# Nanobody mutations against a Brevundimonas Hpt domain-containing protein

Target, the Hpt domain-containing protein from Brevundimonas: MSADALEPLRLRFRQRAGEESRHLADALARGDISEIERLAHGLAGVAGLFGFADIGALALEIDGEFARGEALSLDKVRALIIALEGLSPYS

Starting nanobody, numbered sequentially along the chain: EVQLLESGGGLVQAGDSLRLSCAASGRTVDDLYMGWFRQAPGKEREFVAAILPKEDLTYYADSVKGRFTISRDNAKNTVYLQMNSLKPEDTAIYYCAAGGVPGSGNVRKPEDYDYWGQGTQVTVSS

Predicted structure:
């Protein structure tokens, strides 16, 4: 697949990144741990494919910790929020 | 399996402070999200405060924010609820609760906690 074919997908991901960041931050503020898992799982499935490797890796780590029954890593969740916010053109 | 034992309840006057303790056994409190709930006569059990495992991130009901503080002492395997500026409206049985499974819920929902103590009565007279 050529780099040109992926560019519309990358743009759409960037355009939505701020919303994803706010959803994660809101879920963390509410203590809604299952919503954090859902959001990280969705990001883990797509971010790496669109070339956002750092976001994809963080999301995969968080999702994997949930799958193994491990405690929420606040540092990783905060890093994911920051990375998504930094990607958004409207942050 | 986790067992929880609350203590520190009692009768106090409005404006007083009281500290509740929740001693845990079976698992370390740093591996569980821990919460305090309360139930007044004729009312449903309501969320008071919670603290996340491994972190000191805390959550509070709006009615207690600024007056109550949840904390954890890993050496004693105990969670505390420091209650300041108590009001007659704070009168209730206070329950300690623990949930140990990530992705199992919302810290504010009693149905998302797996383990519960027997409760300790707090009565605040005017």
């Amino acid at each position: 697949m050529s780099a040109d074919a992926l560019e519309p997908l990358r743009l759409r991901f960037r355009q939505r990144a701020g919303e994803e960041s706010r959803h994660l931050a809101d879920a963390l503020a509410r203590g809604d741990i299952s919503e954090i898992e859902r959001l990280a799982h969705g990001l883990a499935g797509v971010a790496g494919l669109f070339g956002f490797a750092d976001i994809g890796a963080l999301a995969l780590e968080i999702d994997g910790e949930f799958a193994r029954g491990e405690a929420l890593s606040l540092d990783k969740v905060r890093a994911l929020i920051i990375a998504l916010e930094g990607l958004s053109p409207y942050s | 399996e986790v067992q929880l034992l609350e203590s520190g309840g009692g009768l106090v006057q409005a404006g007083d402070s009281l500290r509740l303790s929740c001693a845990a056994s079976g698992r370390t409190v740093d591996d569980l999200y821990m919460g305090w709930f309360r139930q007044a006569p004729g009312k449903e059990r309501e969320f008071v405060a919670a603290i996340l495992p491994k972190e000191d991130l805390t959550y509070y009901a709006d009615s207690v924010k600024g007056r109550f503080t949840i904390s954890r002492d890993n050496a004693k395997n105990t969670v505390y609820l420091q209650m300041n500026s108590l009001k007659p409206e704070d009168t209730a049985i206070y329950y300690c609760a623990a949930g140990g499974v990530p992705g199992s819920g919302n810290v504010r929902k009693p149905e998302d906690y797996d383990y519960w103590g027997q409760g300790t009565q707090v009565t605040v007279s005017s």

All structures and binding outcomes here were predicted by computer, and none was measured experimentally.

## 1. Y59M

Y59M in the nanobody's CDR2 sharply decreased predicted affinity relative to the starting design, the first baseline. Y59 had hydrogen-bonded to the backbone of target L28 and lain against A29, R30 and G31, where a helix ends. Methionine lacks both the ring and the hydroxyl, which may explain why the variant could not be placed reliably.

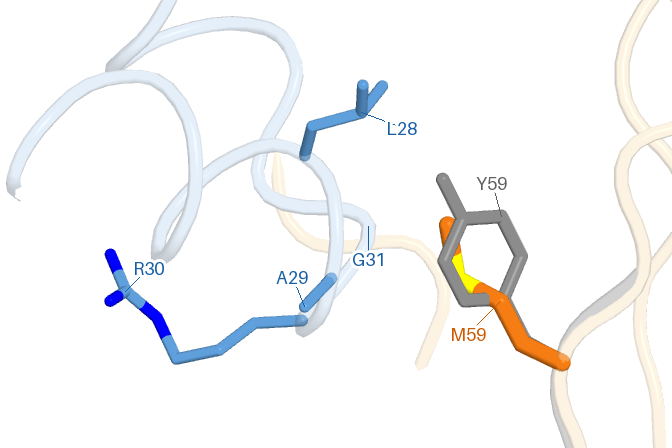
Y59M overlaid on the baseline pose near target L28 to G31, with the old side chain gray, the new one orange and target residues blue. Each close-up shows one of several predicted models, with close polar atoms joined by dashes; the text goes by what most predictions agree on, which may be fewer bonds.

## 2. P53A

With P53A, also in CDR2, computed binding went down. The proline had rested on target A71, and the alanine variant's position was uncertain. Proline restricts the backbone, so the mutation may have loosened the loop as well as shrinking the contact.

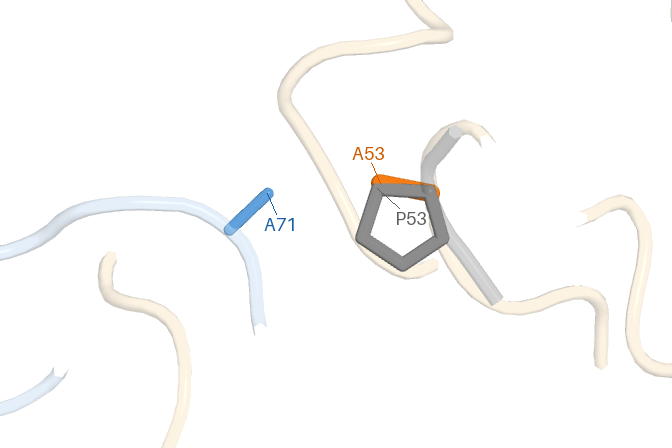
P53A beside target A71.

## 3. E55V

E55V left predicted affinity about unchanged and was not kept. CDR2's E55 had touched target L74. Valine made no lasting contact, while the binder's Y33 in CDR1 picked up target I33, possibly offsetting the loss.

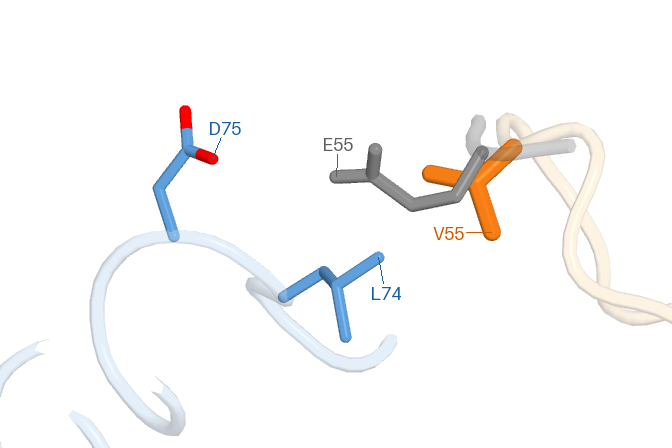
E55V with target L74 and D75.

## 4. Y59L

Y59L scored far below the baseline, with no dependable pose. Leucine is hydrophobic, but it cannot hydrogen-bond to target L28 through its side chain or lay a flat face on A29 to G31. Hydrophobicity alone was apparently insufficient.

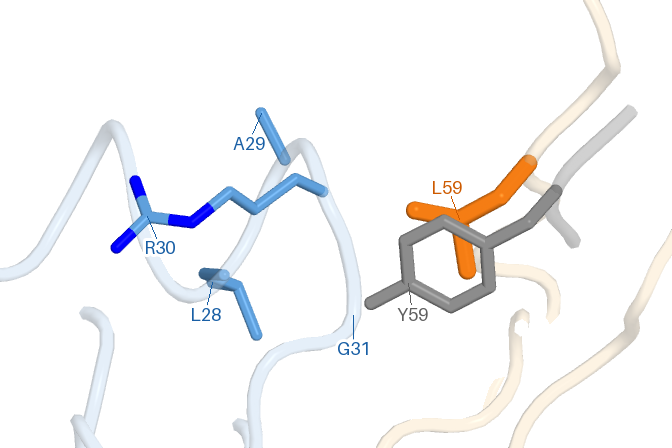
Y59L with target L28, A29, R30 and G31.

## 5. G105L and N106Y

Together, the CDR3 mutations G105L and N106Y were expected to reduce affinity greatly. G105 had formed backbone-to-backbone hydrogen bonds with target I33 and S34, while N106 sat against D32. No credible pose remained. Larger side chains could have obstructed this close backbone approach, although the variant did not separate their effects.

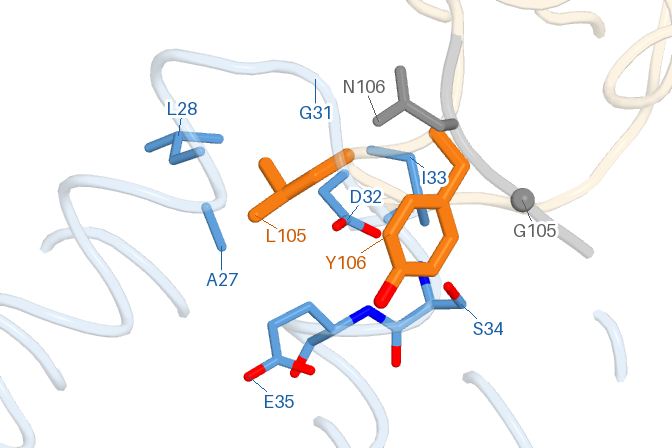
G105L and N106Y overlaid on the baseline pose around target G31 to S34.

## 6. Y59E

Computed binding fell steeply with Y59E, and the binding mode was unresolved. Tyrosine's hydroxyl can donate a hydrogen bond to a backbone carbonyl such as that of target L28. Charged glutamate cannot, and it probably covered A29 to G31 poorly too.

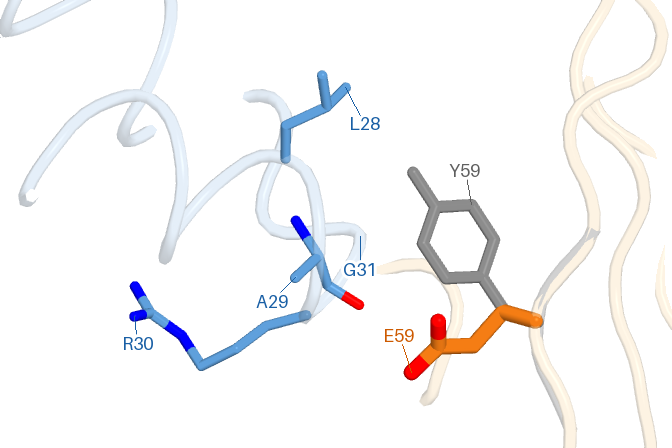
Y59E overlaid on the baseline pose beside target L28 to G31.

## 7. L57M

L57M in CDR2 increased predicted affinity and became the baseline. Methionine kept leucine's contacts with target L28 and L74, and the binder's L52 now also reached L74. A flexible, unbranched side chain may have let these hydrophobic residues settle together more closely.

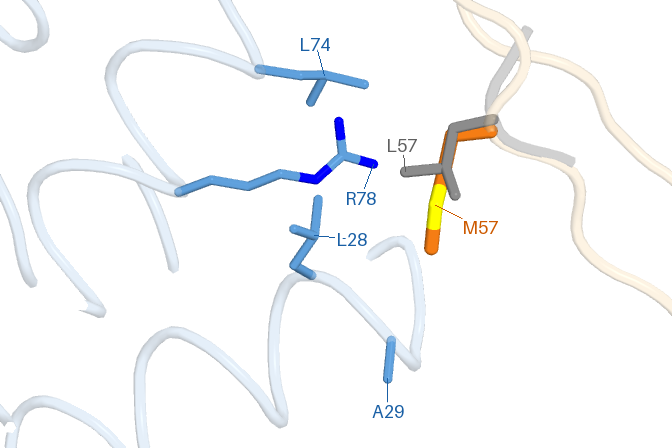
L57M among target L28, A29, L74 and R78.

## 8. N106T

N106T ranked far worse than the L57M baseline and yielded no trustworthy pose. Asparagine had lain against target D32, between binder residues whose backbones bonded to the target. Like the earlier tyrosine, branched threonine may have suited that loop shape poorly. This time, changing position 106 alone was enough for the loss.

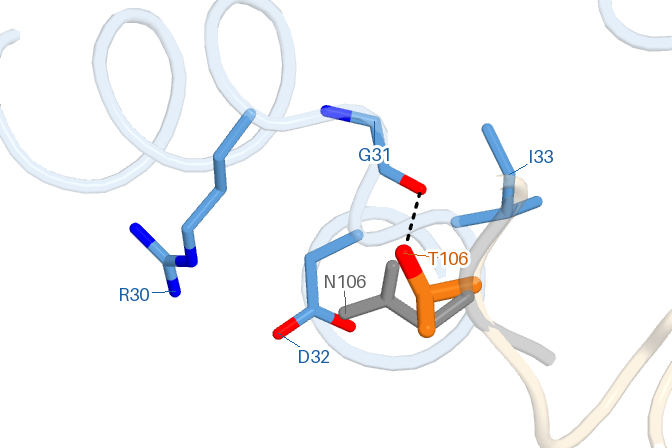
N106T near target R30, G31, D32 and I33.

## 9. E55D

Predicted affinity held roughly steady with E55D, so the baseline stayed. Aspartate preserved the contact with target L74 but brought its negative charge near target D75. The binder's Y33 again gained a contact with target I33, perhaps balancing some repulsion.

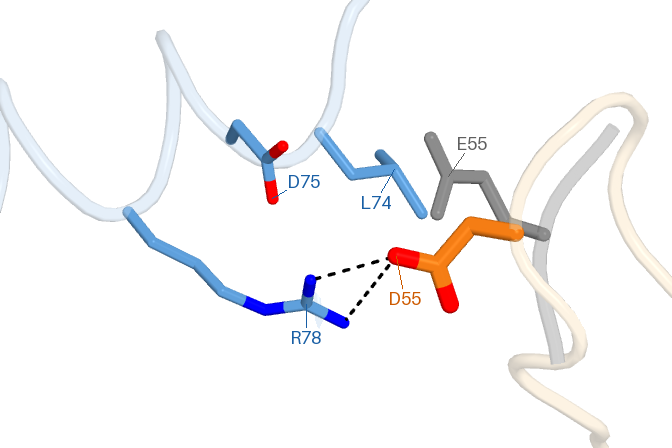
E55D with target L74, D75 and R78.

## 10. Y59I

Y59I caused a large drop in computed binding and left the pose in doubt. Like leucine and methionine, isoleucine offered no substitute for tyrosine's hydrogen bond to target L28 or its broad contact with A29 to G31.

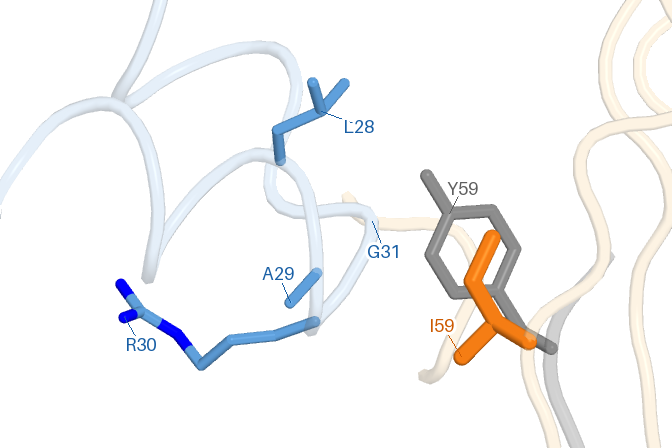
Y59I next to target L28 to G31.

## 11. P102R and S104G

The CDR3 pair P102R and S104G was expected to enhance affinity, and both were carried forward. P102 had rested on target E70 and A71, whereas arginine found no stable partner. S104 had only grazed target I33 and S34, and glycine brushed those and E37. Elsewhere, the binder's E55 gained a salt bridge to target R78. The benefit may have come from a small rearrangement, and neither mutation could be credited alone.

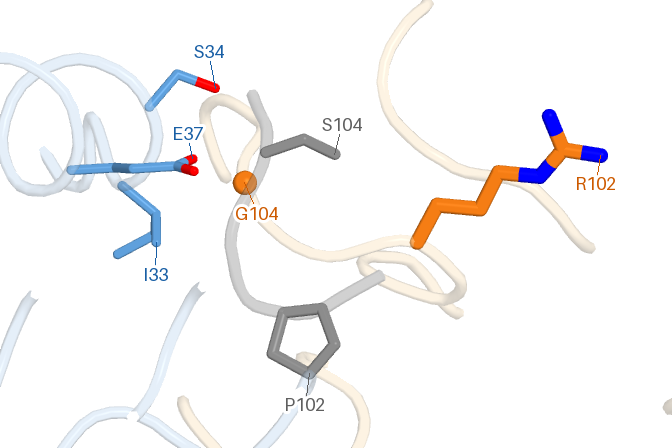
P102R and S104G near target I33, S34 and E37, with the previous binder overlaid on the new pose.

## 12. L52E and Y59I

Combining L52E with Y59I in CDR2 scored far below the new baseline, without a reliable pose. L52 had nestled against target I33 and L74, a hydrophobic surface unlikely to welcome a charge. However, Y59I, which gave up tyrosine's contacts with target L28 to G31, had already caused a large loss alone, so the cost of L52E remained unknown.

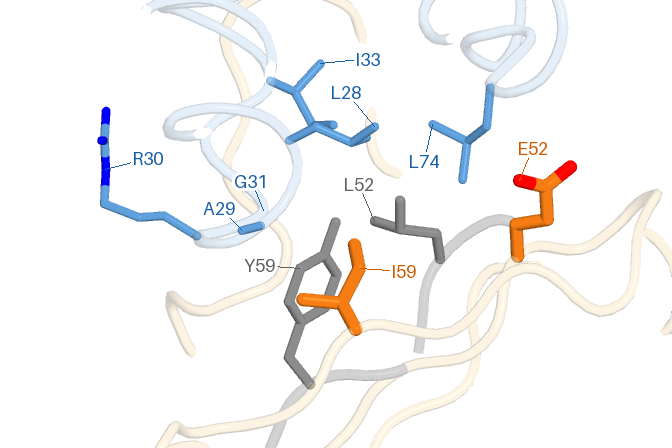
L52E and Y59I with target L28 to G31, I33 and L74.

## 13. Y59T

Predicted affinity decreased heavily with Y59T, and no convincing placement emerged. Threonine has a hydroxyl, but probably held it too near the binder's backbone to reach target L28. It also had no ring to cover A29 to G31.

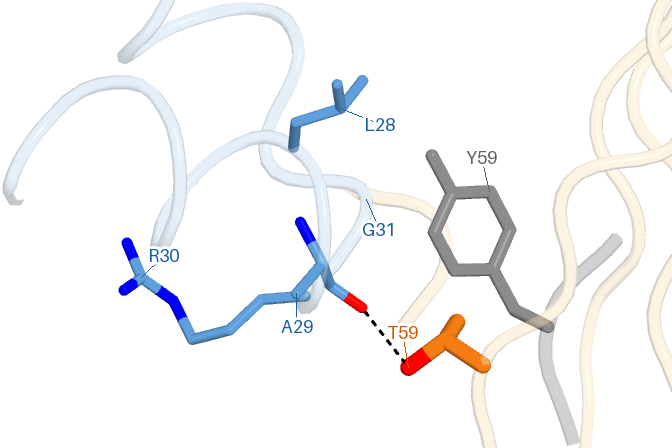
Y59T facing target L28 to G31.

## 14. E55M

E55M ranked far worse, with an uncertain pose. In this baseline, E55 touched target L74, lay near the like-charged D75 and formed a salt bridge with R78. Losing that bridge may have mattered. Valine had been tolerated before the bridge appeared, though, so the position did not always need an acid, and the contacts did not fully explain so large a drop.

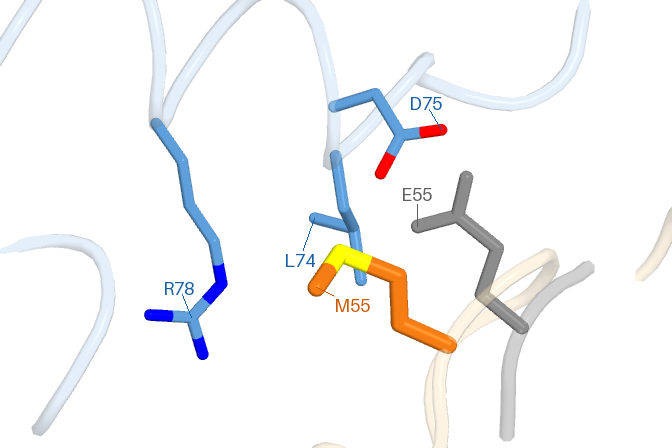
E55M alongside target L74, D75 and R78.

## 15. G99R

With G99R in CDR3, computed binding went up, making this variant the baseline. Neither glycine nor arginine made sustained contact with the target. Elsewhere, binder Y33 gained target I33, and binder V101 gained E70 and A71. Binder E55 lost both its proximity to D75 and its salt bridge to R78, so that bridge was apparently dispensable. Arginine may have acted indirectly by reshaping CDR3.

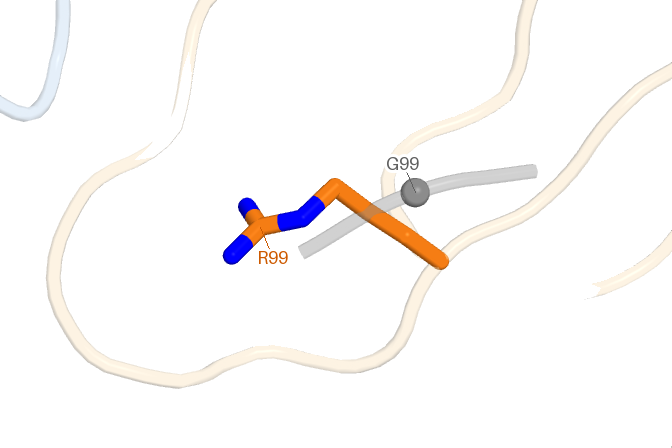
G99R, with no target residue close enough to be drawn.

## 16. Y59S

Y59S was expected to reduce affinity severely, and the complex could not be modelled with confidence. Like threonine, serine kept a hydroxyl but presumably lacked the reach to bond with target L28 or span A29 to G31.

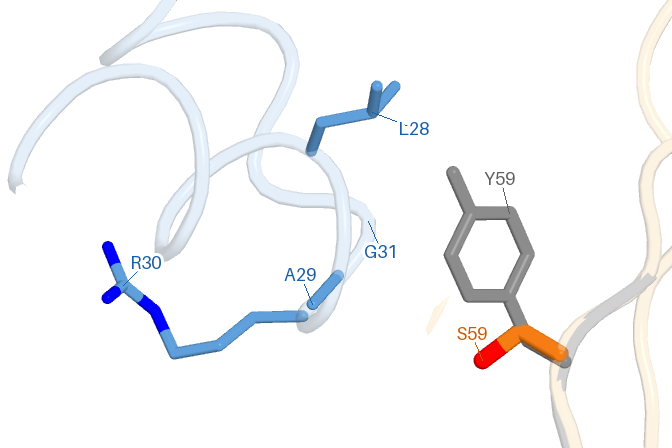
Y59S overlaid on the baseline pose at target L28 to G31.

## The final design and what this target wants

The best design carried L57M, G99R, P102R and S104G. It ranked far better than the start, with a confidently predicted interface.

Final sequence: EVQLLESGGGLVQAGDSLRLSCAASGRTVDDLYMGWFRQAPGKEREFVAAILPKEDMTYYADSVKGRFTISRDNAKNTVYLQMNSLKPEDTAIYYCAARGVRGGGNVRKPEDYDYWGQGTQVTVSS

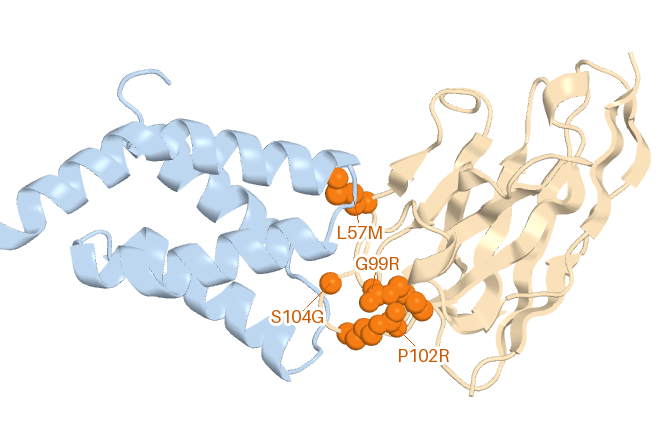
The final complex, with the target pale blue, the binder pale orange and side chains differing from the start as orange spheres.

The predictions most clearly favored tyrosine at binder position 59, hydrogen-bonding to the backbone of target L28 and covering A29 to G31. Every aliphatic, small polar or acidic replacement tried did far worse, though other aromatics went untested.

They also favored a close CDR3 backbone fit. In the final model, G104 hydrogen-bonded to target E37, G105 to I33 and S34, V107 to G31, and R108 to the backbone of R30, while N106 lay against D32. That argued for keeping the glycines and N106 and avoiding bulk or branching at 105 and 106.

Hydrophobic contacts completed the site, with binder M57, preferred over leucine, on target L28 and L74, L52 on L74, and Y33 on I33. Binder P53, K54 and V101 met target A71, and proline was preferred over alanine at 53. E55, finally hydrogen-bonded to the backbone of target L74, tolerated valine or aspartate in earlier baselines but not methionine in a later one. The arginines at 99 and 102 had no steady target partner, so the predictions supported them within this loop without showing that the target needs positive charge there.